The target was a DNA-binding MarR family transcriptional regulator from Pseudomonadota, possibly just one domain of it.

Target sequence: MTDSIGFLLNDTARLYRRTLDGMLRDLGMTSLQWRTVARLNREPGMRQSELADLLEVEPITLSRMIDRLADSGMVCRKPDPNDRRAWNLYLTDKTDGLIRQLEAEARRVEDHAFAGLSQDERHVLAGLVERVRANLSRKEAVDA

Starting nanobody, numbered sequentially rather than by an antibody scheme: EVQLVESGGGLVQAGGSLRLSCVASGIILDDKRRAWYRQPPGNERDWVATIYDDDTYYADSVKGRFTVSRDNAKNTLYLQMNSLEPEDTATYYCWDNKHRIWGQGTLVTVSS

Computed backbone of the complex, before any changes:
Amino acid sequence: MTDSIGFLLNDTARLYRRTLDGMLRDLGMTSLQWRTVARLNREPGMRQSELADLLEVEPITLSRMIDRLADSGMVCRKPDPNDRRAWNLYLTDKTDGLIRQLEAEARRVEDHAFAGLSQDERHVLAGLVERVRANLSRKEAVDA
Amino acid sequence: EVQLVESGGGLVQAGGSLRLSCVASGIILDDKRRAWYRQPPGNERDWVATIYDDDTYYADSVKGRFTVSRDNAKNTLYLQMNSLEPEDTATYYCWDNKHRIWGQGTLVTVSS
């Protein structure tokens, strides 16, 4: 018998995350720190509440991280133009050093994890994983 | 003094393509982080794509169809939009992260 695709996907994601966290811990980075910076680097302007939801952490935990990043000048808060009670979050140039560290470790993990896969195999894998992620992101699929 | 000006918007049929440009004046676009946003009529401004140095990121709704790029010699940021859908109808804005400024926007209308 072989493990299900669902088990393999979940266990792979766990191992991938653990490997990256281990490497970043050696550089003095917390999991929340790197995940916060990586997400805001990808998607500038997220609301703080949406970011907490995405990162699956308590709002107060993220709020404390954002306060520290803002105090150090790494994050900038801007009022949401459509909701004066909401703040959009942006990285500043002071995050460039941290982002370079993130990119270096991300490359090392990718080189390790995908060793032996061709470029064609990596392309196919990425496409398939994106389709699965899209299915899981739709709330109707869960509620149906 | 520092301004971002978007252009290249217009009316296009579903399935078509457009290339948006964002030209900066008063600065050189040597900042690593630039982004495109869009605001559909009557809705909030949504993130579309980010370029950071050599890395690009896309919202799920445009991934595989849109490409962000830049030409530093021309001080210009681009958004190539392919396989356009009516849901892509919006005013498109470029964002310069270093100066934290928006452009004026260019309207894209995709007809069914």

All structures and effects on binding here are computed estimates, and none was measured.

## Design 1: T50P and D55E

In the binder's CDR2, T50 hydrogen-bonded to the backbone of target R42 and rested on P44, while D55 sat near the like-charged target E103. The pair T50P and D55E was predicted to worsen binding greatly. No reliable complex emerged. Proline lacks threonine's hydroxyl and glutamate keeps the negative charge, but their effects could not be separated.

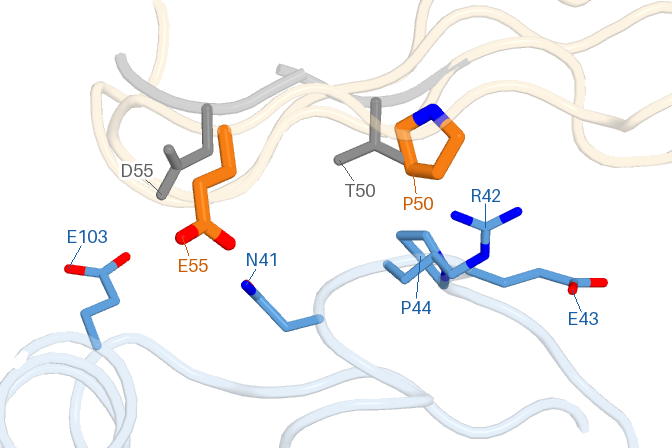
T50P and D55E laid onto the earlier pose near target R42, P44 and E103, with old side chains in gray, new ones in orange and target residues in blue. Only one of the repeated predictions is pictured each time, with dashes for its possible hydrogen bonds; the discussion ignores those that don't recur across predictions.

## Design 2: Y52W

Y52 in CDR2 lay against target N41 and I99 and hydrogen-bonded to D96. For predicted binding, Y52W was strongly detrimental. The variant could not be placed with confidence, perhaps because the larger indole did not fit between these helical residues.

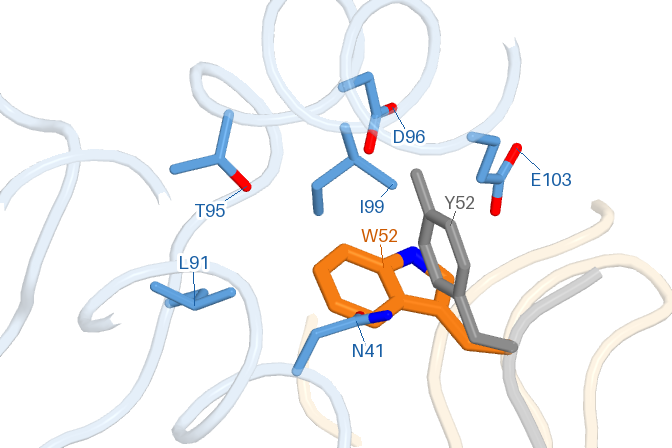
Y52W laid onto the earlier pose among target N41, D96, I99 and E103.

## Design 3: W95Y

W95 in CDR3 packed against Y90 on a target strand. W95Y was classed as sharply affinity-reducing in the prediction. Its binding mode was uncertain, suggesting that this contact needed tryptophan's broad face and not just any aromatic ring.

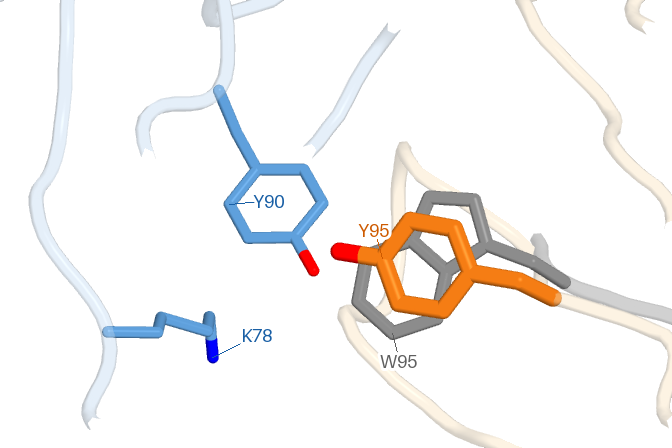
W95Y beside target K78 and Y90.

## Design 4: N97I

N97 in CDR3 hydrogen-bonded to the backbone of target L91. The model said N97I severely weakened the interface. It found no convincing arrangement, plausibly because isoleucine cannot supply that bond.

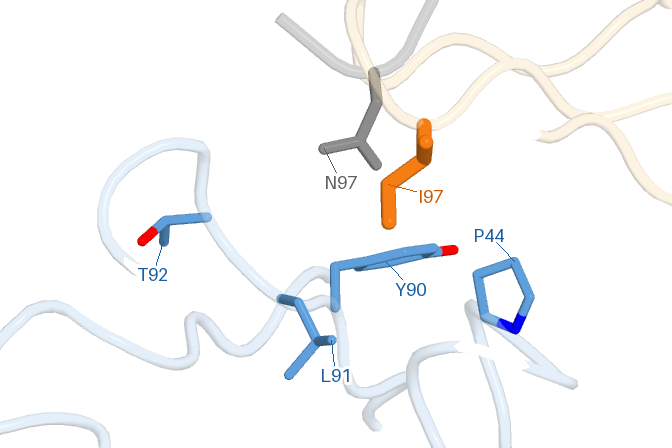
N97I near target P44, Y90, L91 and T92.

## Design 5: K98S

K98 in CDR3 only grazed target D93. The K98S variant was expected to bind more tightly than the baseline. S98 hydrogen-bonded to D93, while binder K32 moved away from the like-charged target R100, packed against D93 and formed a salt bridge with D96. Better polar pairing along this acidic helix probably explained the gain. K98S joined the baseline.

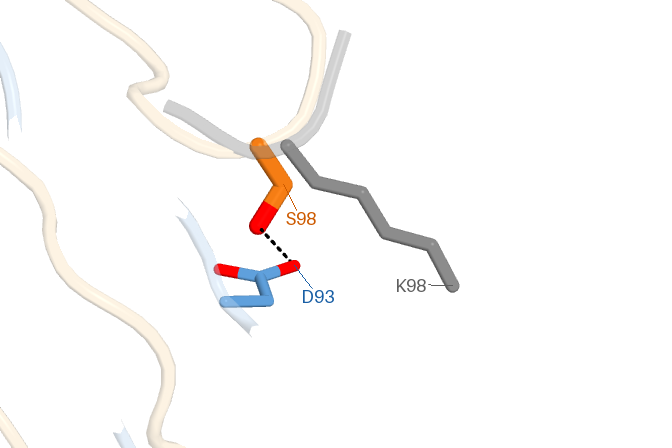
K98S beside target D93.

## Design 6: Y58F

Y58 in CDR2 hydrogen-bonded through its backbone to target R42. Y58F tended to leave predicted binding alone. The bond survived, as it did not involve the hydroxyl, although binder K63 stopped packing against target E130. The baseline kept Y58.

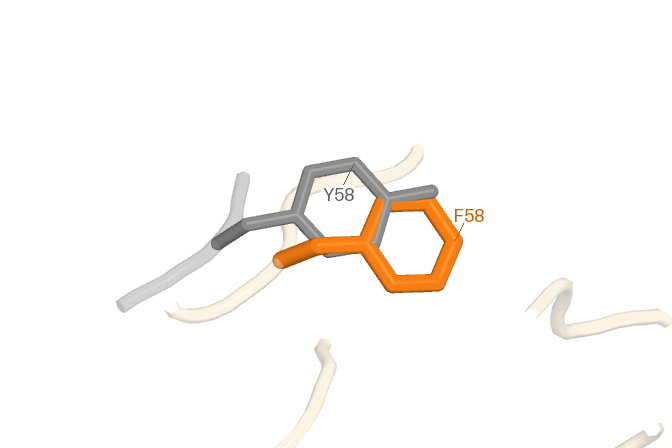
Y58F, with no target residue near enough to draw.

## Design 7: N97L

N97L also replaced the CDR3 asparagine bonded to target L91's backbone. Its computed effect on binding was highly detrimental. As with isoleucine, no trustworthy pose resulted. That both hydrophobic shapes failed pointed to a need for the polar amide.

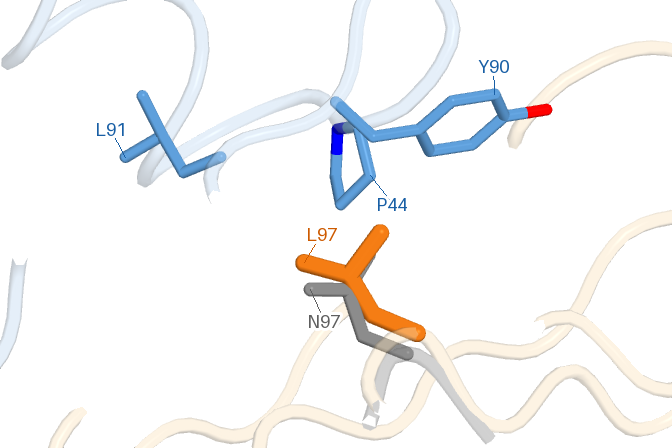
N97L laid onto the earlier pose near target P44, Y90 and L91.

## Design 8: R33L

R33 in CDR1 hydrogen-bonded to target N41 and lay against P44 and L91. R33L was predicted to be a strongly affinity-reducing mutation. The model could not settle on a complex. Leucine offers nonpolar surface, but presumably missed arginine's reach and hydrogen bonding.

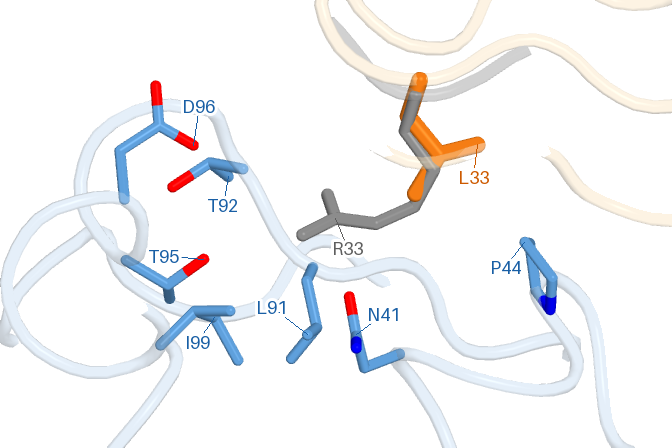
R33L laid onto the earlier pose among target N41, P44, L91 and D96.

## Design 9: K32R and S98Y

K32 in CDR1 touched target D93 and formed a salt bridge with D96, and binder S98 hydrogen-bonded to D93. According to the model, K32R with S98Y weakened the interface drastically. The pose was unreliable. Two larger side chains may have crowded this helix, though neither could be blamed individually.

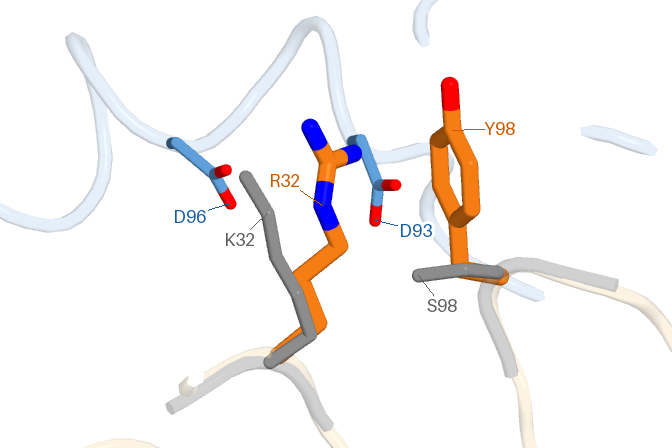
K32R and S98Y laid onto the earlier pose beside target D93 and D96.

## Design 10: D55M

Binder D55 still faced the negative charge of target E103. The D55M variant was predicted to hold the target more tightly than the baseline. M55 packed against E103, so a likely repulsion had given way to contact with a flexible, neutral side chain. D55M was carried forward.

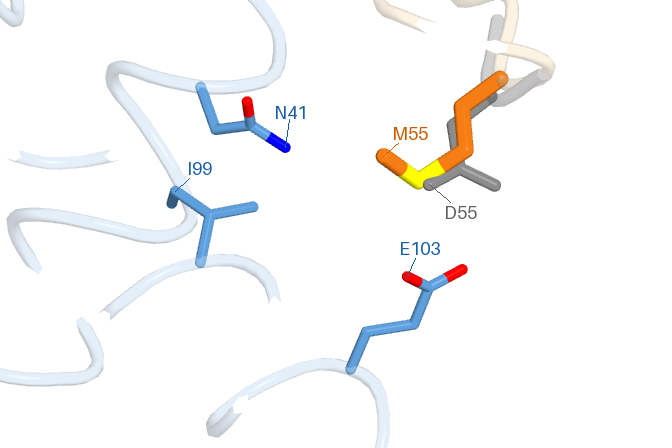
D55M near target N41, I99 and E103.

## Design 11: R33Y and R100F

Binder R33 hydrogen-bonded to target N41 and touched L91, while the binder's R100, in CDR3, lay against target K78. Together, R33Y and R100F worsened computed binding by a wide margin. No dependable placement was found. Losing R33 would fit the R33L result, but R100F could also have contributed.

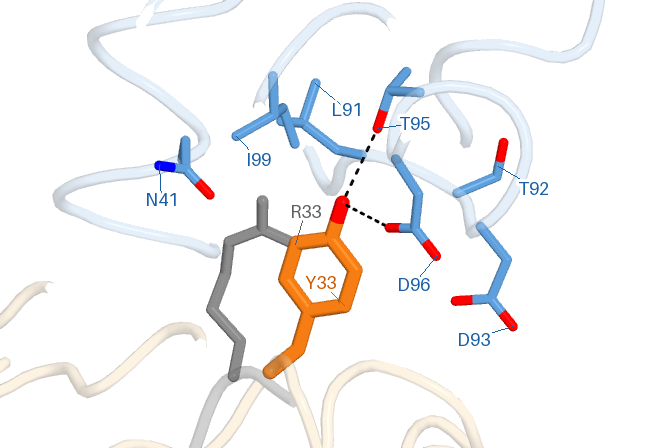
R33Y among target N41, L91, D96 and I99.

## Design 12: S98R

Binder S98 hydrogen-bonded to target D93. As far as predicted binding went, S98R was neutral. R98 packed against D93 and formed a salt bridge with it, and binder R33 gained packing on target N41. Either a short or a long partner for D93 apparently served, so the earlier drawback of lysine was probably not simply its charge or length. S98 stayed.

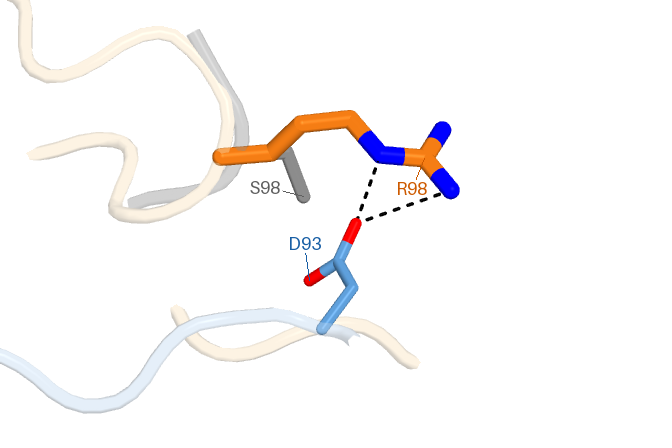
S98R beside target D93.

## Design 13: R100Q

Binder R100 rested against target K78, another positive residue. The prediction classed R100Q as affinity-enhancing. Q100 kept that packing, and binder R33 gained packing on target N41. Removing a positive charge beside the lysine was the likeliest benefit. R100Q entered the baseline.

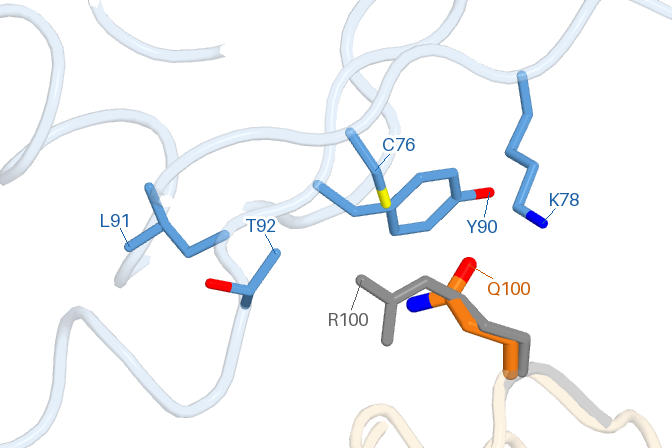
R100Q near target C76, K78 and Y90.

## Design 14: Q100L

Binder Q100 packed against target K78. The model said Q100L left the interface about as strong as before. L100 touched target C76 and Y90 as well as K78, without a clear benefit. This suggested that neutrality mattered more here than extra hydrophobic contact. Q100 was retained.

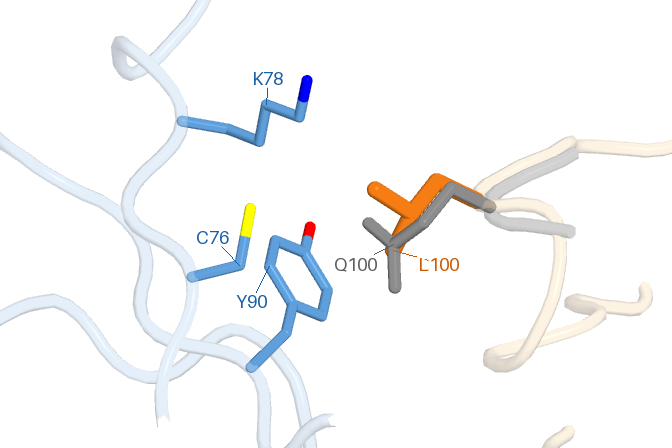
Q100L beside target C76, K78 and Y90.

## Design 15: Y58G

Binder Y58 met target R42 through a backbone hydrogen bond. The Y58G variant was expected to bind about as well as the baseline. Glycine preserved the bond, implying that the side chain contributed little to the interface. The mutation was not kept.

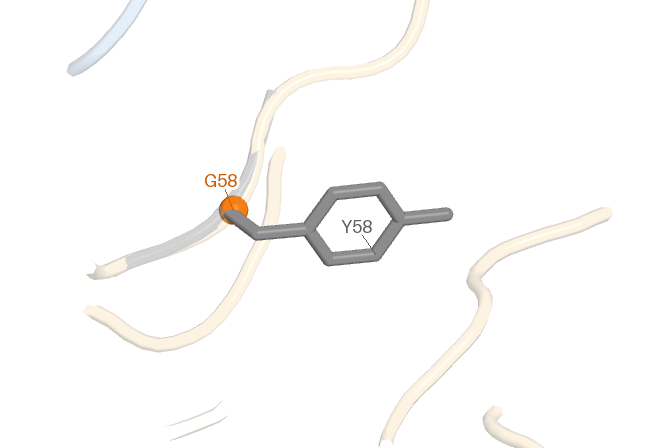
Y58G, with no target residue within drawing range.

## Design 16: Y52F and Y58F

Binder Y52 hydrogen-bonded to target D96 and packed against I99, while binder Y58 had its backbone bond to target R42. Combining Y52F and Y58F improved predicted binding. F52 packed against target D96, I99 and R100, and F58 kept the backbone bond. Binder R33 gained a salt bridge with target D96 but stopped packing on N41, and binder K63 lost its packing on target E130.

Dropping the hydroxyl at position 52 may have freed D96 for R33 while keeping a ring smaller than tryptophan's. Y58F alone had been neutral on an earlier baseline, but Y52F was never tried alone, so the gain was credited to the pair. Both were kept.

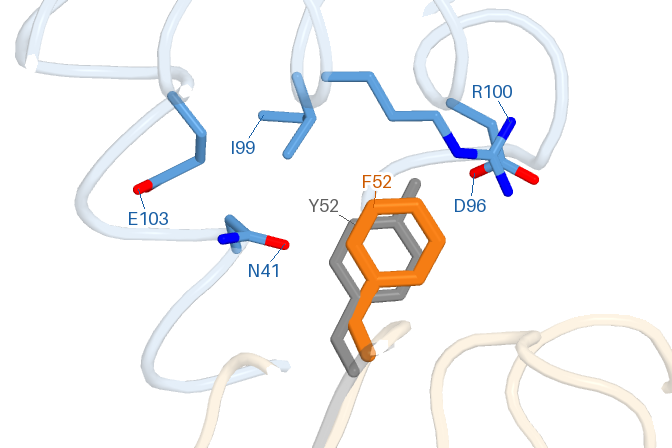
Y52F among target N41, D96, I99, R100 and E103.

## The resulting design

Design 16 was the best overall, carrying Y52F, D55M, Y58F, K98S and R100Q. It had a confidently modelled interface and was predicted to bind far better than the starting nanobody.

Final sequence: EVQLVESGGGLVQAGGSLRLSCVASGIILDDKRRAWYRQPPGNERDWVATIFDDMTYFADSVKGRFTVSRDNAKNTLYLQMNSLEPEDTATYYCWDNSHQIWGQGTLVTVSS

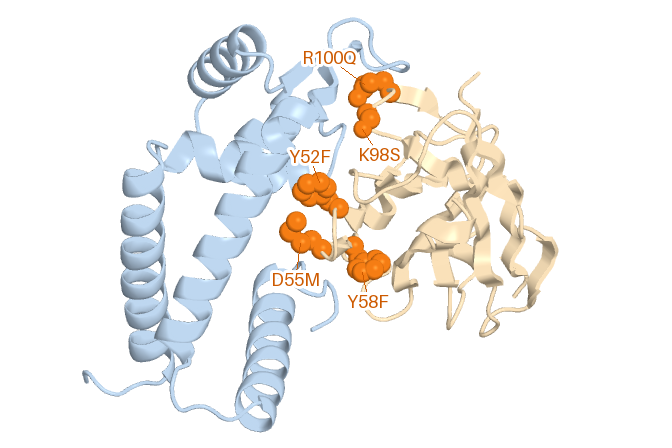
The final complex, with the target in pale blue, the binder in pale orange and side chains that differ from the start as orange spheres.

## What the predictions favored

The predictions favored a binder that kept R33 reaching target N41 and D96, W95 against target Y90, and N97 bonded to the backbone of target L91. Leucine at 33, tyrosine at 95 and aliphatic residues at 97 were the substitutions to avoid. Binder position 52 suited a single aromatic ring against target I99, with phenylalanine in the best design and tryptophan disfavored.

Around these anchors, the target's charges called for complementary or neutral partners: binder K32 at target D96, serine or arginine at binder 98 for target D93, methionine rather than aspartate at binder 55 beside target E103, and glutamine or leucine rather than arginine at binder 100 beside target K78. Binder position 58 worked through its backbone and tolerated even glycine.

Binder Y37, W47, T50 and Y57 held the target's N41 to P44 stretch, while binder E44, D53 and D60 paired with target R47, R100 and R133, respectively. None of these was varied alone, so their individual importance remained open.